# Designing a nanobody against an HNH endonuclease

A helical leucine sits at the heart of this site on an HNH endonuclease, with aromatic and charged side chains around it. The binder is a 120-residue nanobody.

Target sequence: MVKTYVKDGIEYTSSNHRMIYNPEFHFKHNKAWTLKDIAYLCGMWESTKKKDISLALGRTEGTCMSKVCGLKKRGEFNRYKRMFKEV

Starting nanobody: QVQLQESGGGLVQPGGSLRLSCTASESFYSGSVIGWYRQISGKERELVARIDVKTGYTDYSDSVKGRFTITRDNTKNTVYLQMNSLKRGDTAVYYCNALRYSDDVLRNIWGQGTQVTVSS

A model of the two together, with the target as the first chain:
């Protein structure tokens, strides 16, 4: 059972202070990943806090972590990382 | 001090255009995801568009794609929403929202809202 707390109307996990699913901010929850979103995820993954990536993508940290794990297992992570271009 | 300042709302005819502005305080702008939400009377507030000011990464709701454009000017700590081809269904109060982490604490602030009315 995951213990949580509420601060300023937002619910977080007690163990690692991650925001629990919030439909106002995680608006991509359960939606298909686009190529744009995957490239952003992989391109930012090694240089940016996971919390910040989560906010930008509109997906929970757990969802982002699971996606990267799957891409690495399939050998696809580096391909998408190379697709990403910063502006 | 005011942390988010919105402007640009008003009355416009169908097919018209408006440009909304949201200026964040210096301490809030950097590292933020800034966006526009709207609340149509009698409905829950919904996302319109958002931008990661560091990278320029954007996202839009399906209802505004192709008509609205969100942009940033990091030298002015300002995000703009250009609204073209406005429809009566776009009538709402539009809110600027800024989200950022500071020392693992989420900072979440909302503007006061600006009314956009599309009517002939």
């Amino acid at each position: 059972m995951v213990k949580t707390y509420v601060k300023d109307g937002i619910e977080y996990t007690s163990s690692n202070h991650r925001m629990i699913y919030n439909p106002e901010f995680h608006f991509k929850h359960n939606k298909a990943w686009t190529l744009k979103d995957i490239a952003y995820l992989c391109g930012m993954w090694e240089s940016t806090k996971k919390k910040d990536i989560s906010l930008a993508l509109g997906r929970t940290e757990g969802t982002c972590m699971s996606k990267v794990c799957g891409l690495k297992k399939r050998g696809e992570f580096n391909r998408y990382k190379r697709m990403f271009k910063e502006v | 001090q005011v942390q988010l300042q919105e402007s640009g709302g008003g009355l416009v005819q169908p097919g018209g255009s408006l440009r909304l502005s949201c200026t964040a305080s210096e301490s809030f702008y950097s590292g933020s995801v800034i966006g526009w939400y709207r609340q149509i009377s009698g409905k829950e507030r919904e996302l319109v568009a958002r931008i990661d000011v560091k990278t320029g990464y954007t996202d839009y709701s399906d209802s505004v794609k192709g008509r609205f454009t969100i942009t940033r000017d990091n030298t002015k700590n300002t995000v703009y929403l250009q609204m073209n081809s406005l429809k009566r269904g776009d009538t709402a109060v539009y809110y600027c929202n800024a989200l950022r982490y500071s020392d693992d604490v989420l900072r979440n602030i909302w503007g006061q809202g600006t009314q956009v009315t599309v009517s002939s």

Every structure and outcome here is computed by a structural model: plausible, but never measured. Residues are numbered sequentially along each chain, without an antibody numbering scheme.

That leucine is target L55. At the start, the nanobody's V33 in CDR1 and L99, Y101 and L106 in CDR3 gather around it, while CDR2 reaches target K36, D37, Y40 and M44. Each round mutates the incumbent, the best design so far, and is compared with it.

## Round 1: L99->Q

Problem: What happens when a CDR3 leucine becomes a polar glutamine?

Solution: The variant ranks higher and becomes the incumbent. Q99 lies against target F25 and L55, as leucine did. Nearby, binder D104 meets target H17, V105 meets target K7, and the L106 backbone hydrogen-bonds to target Y12. Binder Y37 and R50 lose hydrogen bonds to the target backbone, and D59 leaves target F27. The benefit may come from a better-seated CDR3.

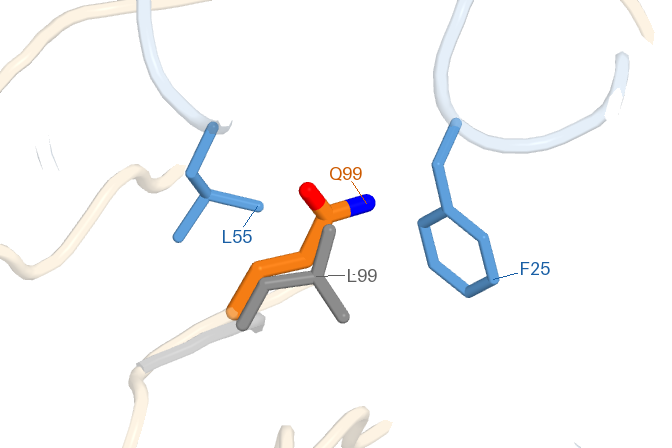
L99->Q beside target F25 and L55, with the old side chain gray, the new one orange and target residues blue. Only one of the repeated predictions is pictured each time, with dashes for its possible hydrogen bonds; the discussion ignores those that don't recur across predictions.

## Round 2: G31->W and Y57->E

Problem: How do tryptophan in CDR1 and glutamate in CDR2 fare together?

Solution: The pair ranks far lower, with no reliable placement on the target. G31 only grazes target D52 and L55, but Y57 rests against target K36, Y40 and L57 and hydrogen-bonds to D37. Glutamate removes that ring and could repel D37, though the tryptophan may also be responsible.

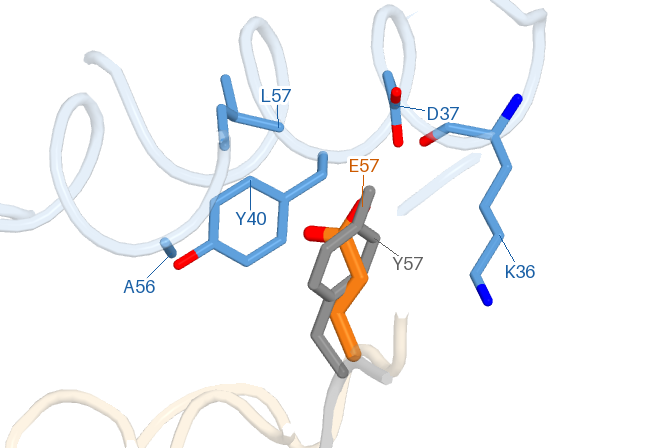
Y57->E overlaid on the earlier pose, with target K36, D37, Y40, A56 and L57.

## Round 3: T55->N and T58->R

Problem: What follows from exchanging two CDR2 threonines for asparagine and arginine?

Solution: Predicted affinity decreases sharply, and the model cannot settle on a complex. In the incumbent, T55 touches target M44, and T58 hydrogen-bonds to target K36 through both backbone and side chain. Asparagine may be too polar for the methionine, and arginine may repel the lysine; the effects cannot be separated.

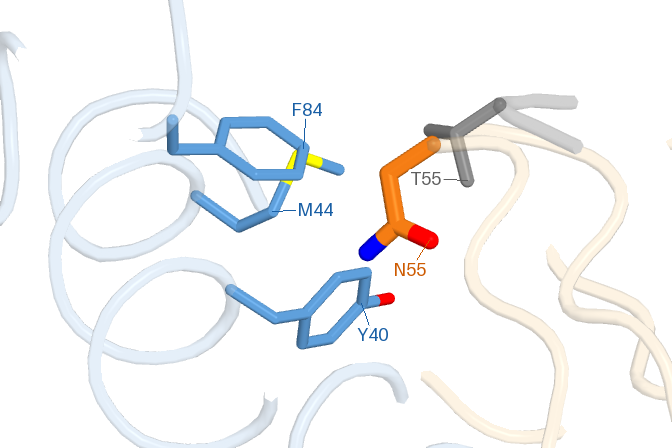
T55->N overlaid on the earlier pose, with target Y40, M44 and F84.

## Round 4: Y101->F and N108->D

Problem: How does CDR3 respond to losing a hydroxyl and gaining a charge?

Solution: The combination is predicted to be strongly deleterious, leaving the binding mode uncertain. Y101 normally contacts target K51 and L55, and N108 contacts target F25. A carboxylate beside that nonpolar ring could be costly, but so could the missing hydroxyl.

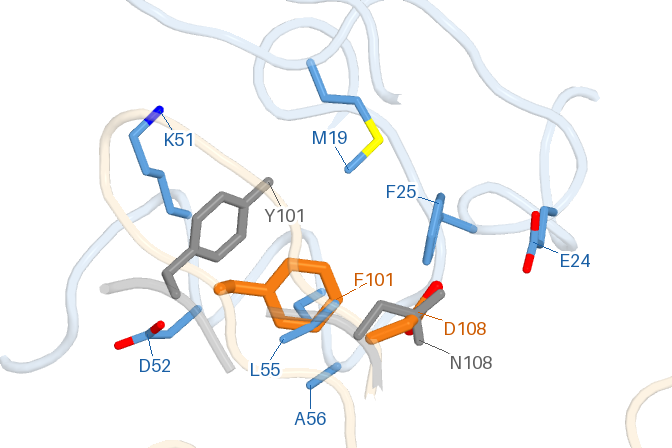
Y101->F and N108->D overlaid on the earlier pose, with target M19, E24, F25, K51, D52, L55 and A56.

## Round 5: T55->V

Problem: What does swapping this CDR2 threonine's hydroxyl for a methyl do?

Solution: The design is predicted to bind better, and V55 is carried forward. Threonine touched only target M44; valine also reaches target Y40 and F84, a hydrophobic patch that probably suits it. Neighbouring binder K54 now contacts M44 and hydrogen-bonds to target T48 and the S47 backbone.

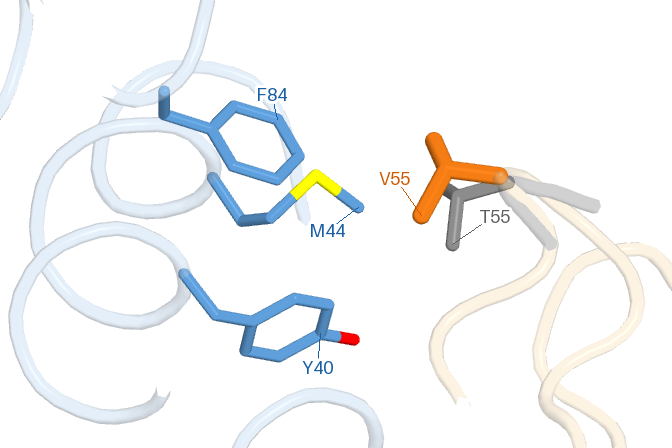
T55->V with target Y40, M44 and F84.

## Round 6: R100->K

Problem: Does it matter which basic residue occupies this CDR3 position?

Solution: The mutation is predicted to be neutral, so R100 stays. Either side chain merely brushes target L55. Binder K54 loses its contacts with target M44, S47 and T48 at no evident cost, suggesting that they contribute little.

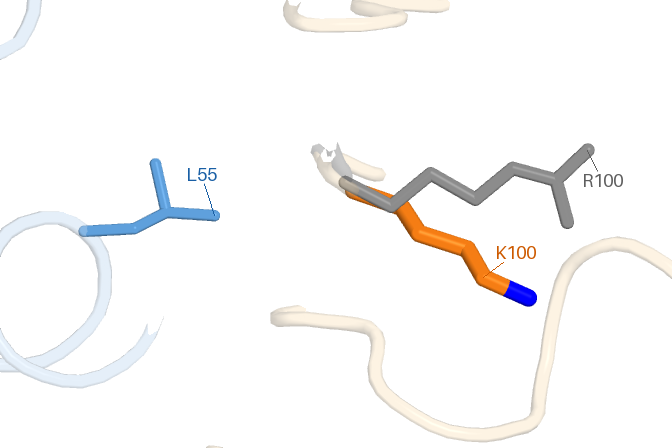
R100->K beside target L55.

## Round 7: Y57->I and V105->H

Problem: What is the effect of isoleucine in CDR2 combined with histidine in CDR3?

Solution: This variant ranks much lower and has no dependable docking position. Isoleucine lacks Y57's broad ring for target K36, Y40 and L57, and its hydroxyl for target D37. Histidine replaces the valine touching target K7. The tyrosine is a plausible cause, but is not tested alone.

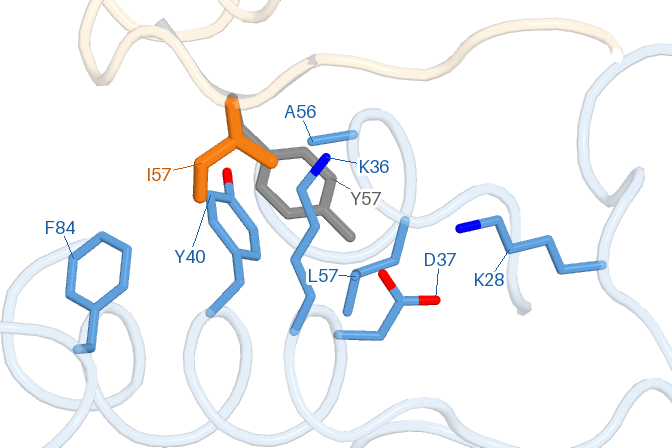
Y57->I overlaid on the earlier pose, with target K28, K36, D37, Y40, A56, L57 and F84.

## Round 8: I34->M and K54->R

Problem: How do conservative mutations in CDR1 and CDR2 affect the design?

Solution: Predicted affinity increases, and both join the incumbent. Binder position 34 makes no lasting target contact as either residue. R54 only skims target M44, T48 and D52, giving up lysine's hydrogen bonds to T48 and the S47 backbone. The contacts do not explain the gain, and neither mutation can be credited alone.

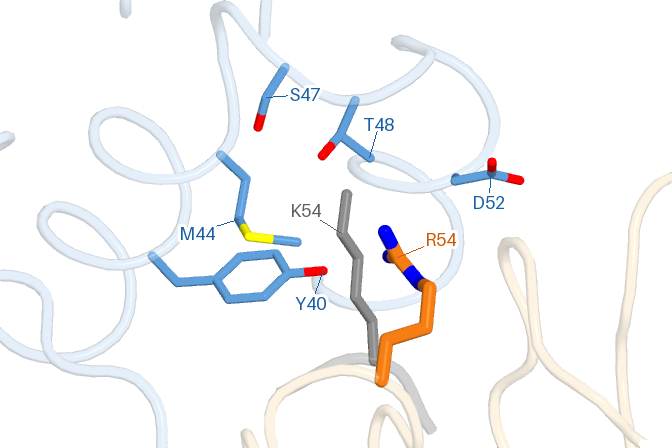
K54->R with target Y40, M44, S47, T48 and D52.

## Round 9: G31->L

Problem: What happens when this CDR1 glycine gains a hydrophobic side chain?

Solution: The variant ranks lower. Glycine lies just within reach of target D52 and L55, whereas leucine finds no stable partner, and binder Y57 loses target A56. Leucine seems to add nonpolar surface with nothing to bury it against.

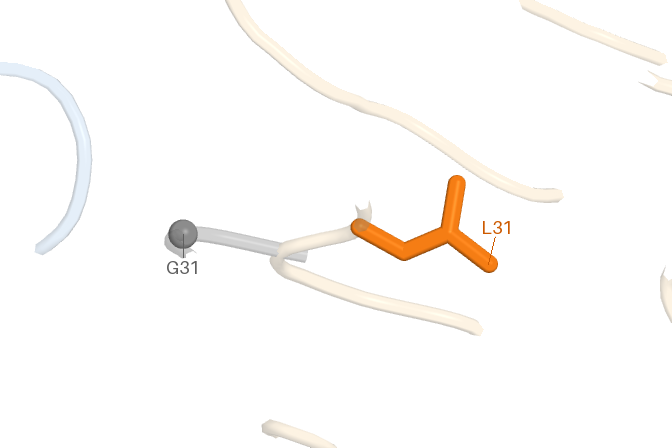
G31->L with the earlier binder overlaid on the new pose and no target residue near enough to draw.

## Round 10: R50->S

Problem: What comes of shortening a CDR2 arginine to serine?

Solution: The nanobody is predicted to bind far worse, and no convincing complex emerges. R50 lies against target F27 and hydrogen-bonds to the backbone of target L55. Serine is probably too short for either role, and this single mutation points directly to the arginine's importance.

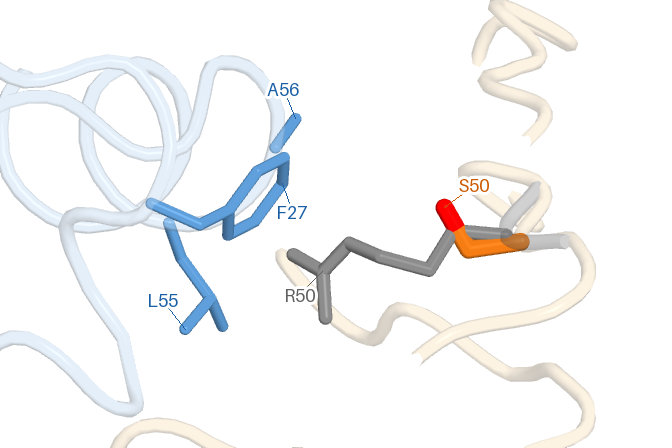
R50->S overlaid on the earlier pose, with target F27, L55 and A56.

## Round 11: L106->A

Problem: How does trimming a CDR3 leucine to alanine play out?

Solution: It is predicted to be highly deleterious. L106 nestles among target I10, M19, F25 and L55, with its backbone hydrogen-bonded to target Y12. Alanine keeps no persistent contact, and the nanobody docks differently. The leucine appears to anchor CDR3 in this hydrophobic pocket.

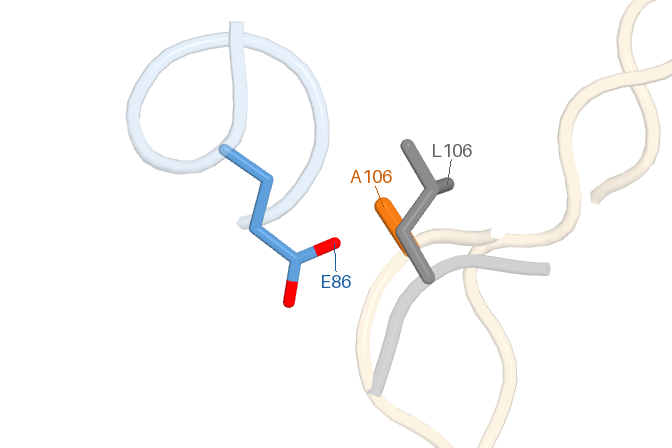
L106->A near target E86, with the earlier binder overlaid on the new pose.

## Round 12: D52->L and D104->N

Problem: What results from neutralizing aspartates in CDR2 and CDR3?

Solution: Predicted affinity decreases. Binder L52 touches target Y40 and A56 but cannot keep aspartate's hydrogen bond to Y40. N104 still meets target H17 and K51, without a charge to complement the lysine. Binder R50 gains a hydrogen bond to the A56 backbone, but V33 and Y57 lose A56, and V55 loses target M44. Either mutation could be responsible.

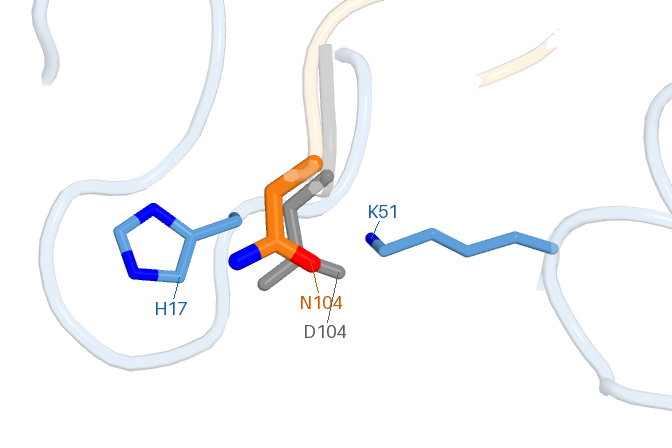
D104->N with target H17 and K51.

## Round 13: Y101->W

Problem: What does a larger aromatic ring do at this CDR3 position?

Solution: The design ranks far lower. Tryptophan abandons tyrosine's partners, target K51 and L55, for target M83 and E86, and binder D104 also loses K51. With phenylalanine part of the unfavourable pair in round 4, aromatic character alone may not suffice here.

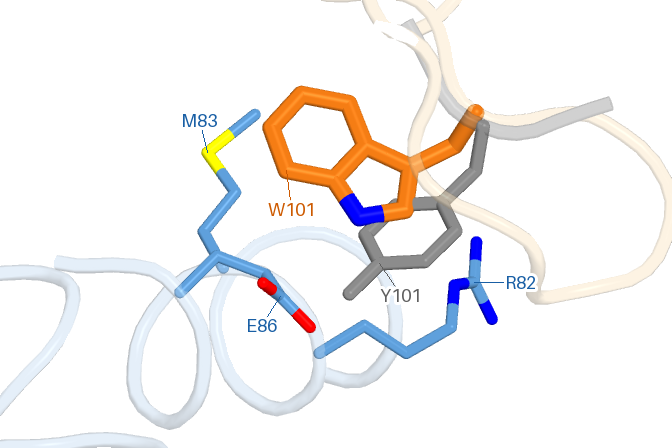
Y101->W near target R82, M83 and E86, with the earlier binder overlaid on the new pose.

## Round 14: G31->R

Problem: How does a positive charge fare in place of the CDR1 glycine?

Solution: The ranking is essentially unchanged, and G31 remains. Arginine turns glycine's faint contact with target D52 into a salt bridge, but also approaches the positive target K49. Attraction and repulsion may cancel. Its tolerance suggests that size alone does not explain leucine's result.

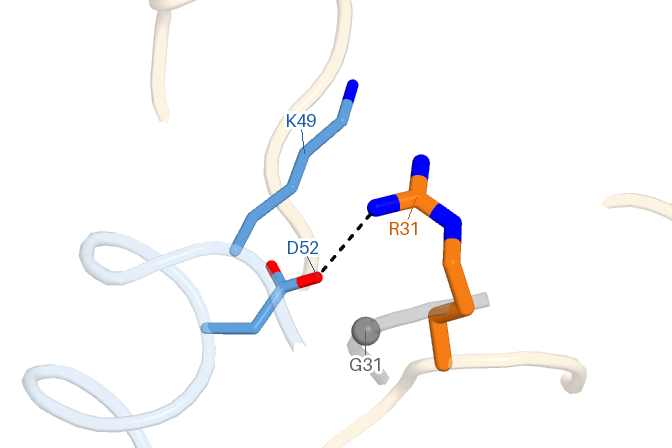
G31->R with target K49 and D52.

## Round 15: Y57->F and L106->F

Problem: What is the outcome of placing phenylalanine in both CDR2 and CDR3?

Solution: The variant is predicted to bind much worse. The nanobody shifts: F57 meets target L35 instead of K36, D37, Y40, A56 and L57, while F106 leaves leucine's pocket and finds no firm contact. Binder Q99 and Y101 lose target L55, and D104 loses target H17. The missing hydroxyl, a poor pocket fit or both could be the cause.

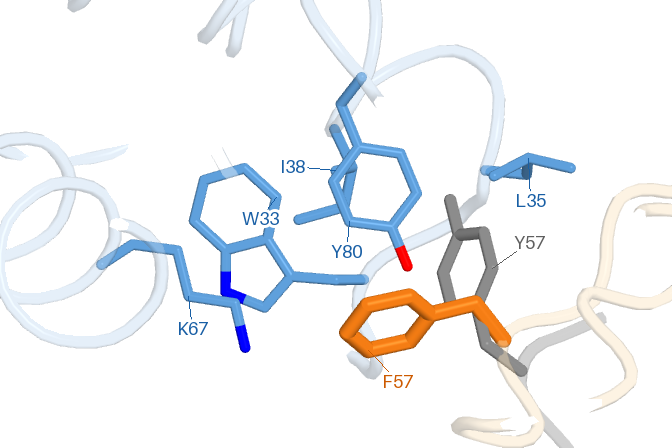
Y57->F near target W33, L35, I38, K67 and Y80, with the earlier binder overlaid on the new pose.

## Round 16: T58->Y

Problem: What happens when this CDR2 threonine grows into a tyrosine?

Solution: It ranks far below the incumbent. Threonine's hydrogen bonds to target K36 give way to a backbone-to-backbone bond with target L35. Binder L47, Y57 and N108 lose target F27, A56 and F25, respectively. A small polar residue seems to fit best, consistent with the arginine variant in round 3.

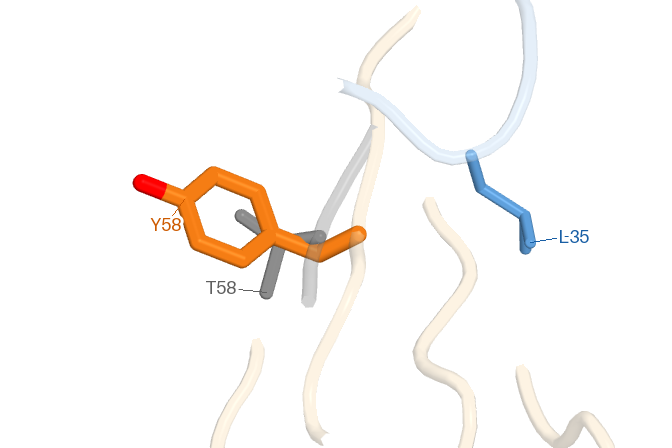
T58->Y near target L35, with the earlier binder overlaid on the new pose.

## The resulting design

The best design comes from round 8 and carries I34->M, K54->R, T55->V and L99->Q. It ranks far higher than the start, with a confidently predicted interface.

Final nanobody: QVQLQESGGGLVQPGGSLRLSCTASESFYSGSVMGWYRQISGKERELVARIDVRVGYTDYSDSVKGRFTITRDNTKNTVYLQMNSLKRGDTAVYYCNAQRYSDDVLRNIWGQGTQVTVSS

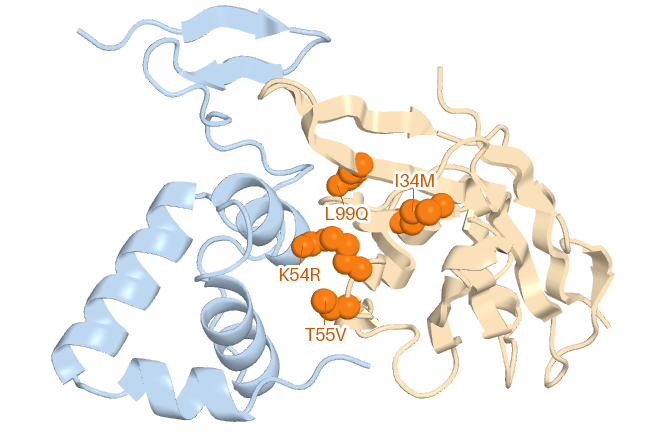
The final complex, with the target pale blue, the binder pale orange and side chains differing from the start as orange spheres.

## What this target wants

In CDR3, the predictions favor leucine at 106 for the pocket of target I10, M19, F25 and L55, tyrosine at 101 against target K51 and L55, and glutamine over leucine at 99.

In CDR2, they favor a long arginine at 50 for target F27 and the L55 backbone, a small hydrophobic valine at 55 near target M44 and F84, and threonine at 58 to hydrogen-bond with target K36. Binder Y57 and D52, which hydrogen-bond to target D37 and Y40 respectively, also look worth keeping, though they are only mutated in pairs.

The predictions disfavor shortening binder R50 or L106, enlarging Y101 or T58, and placing leucine at 31. Positions 31 and 100 tolerate a basic residue, but neither swap brings a predicted gain.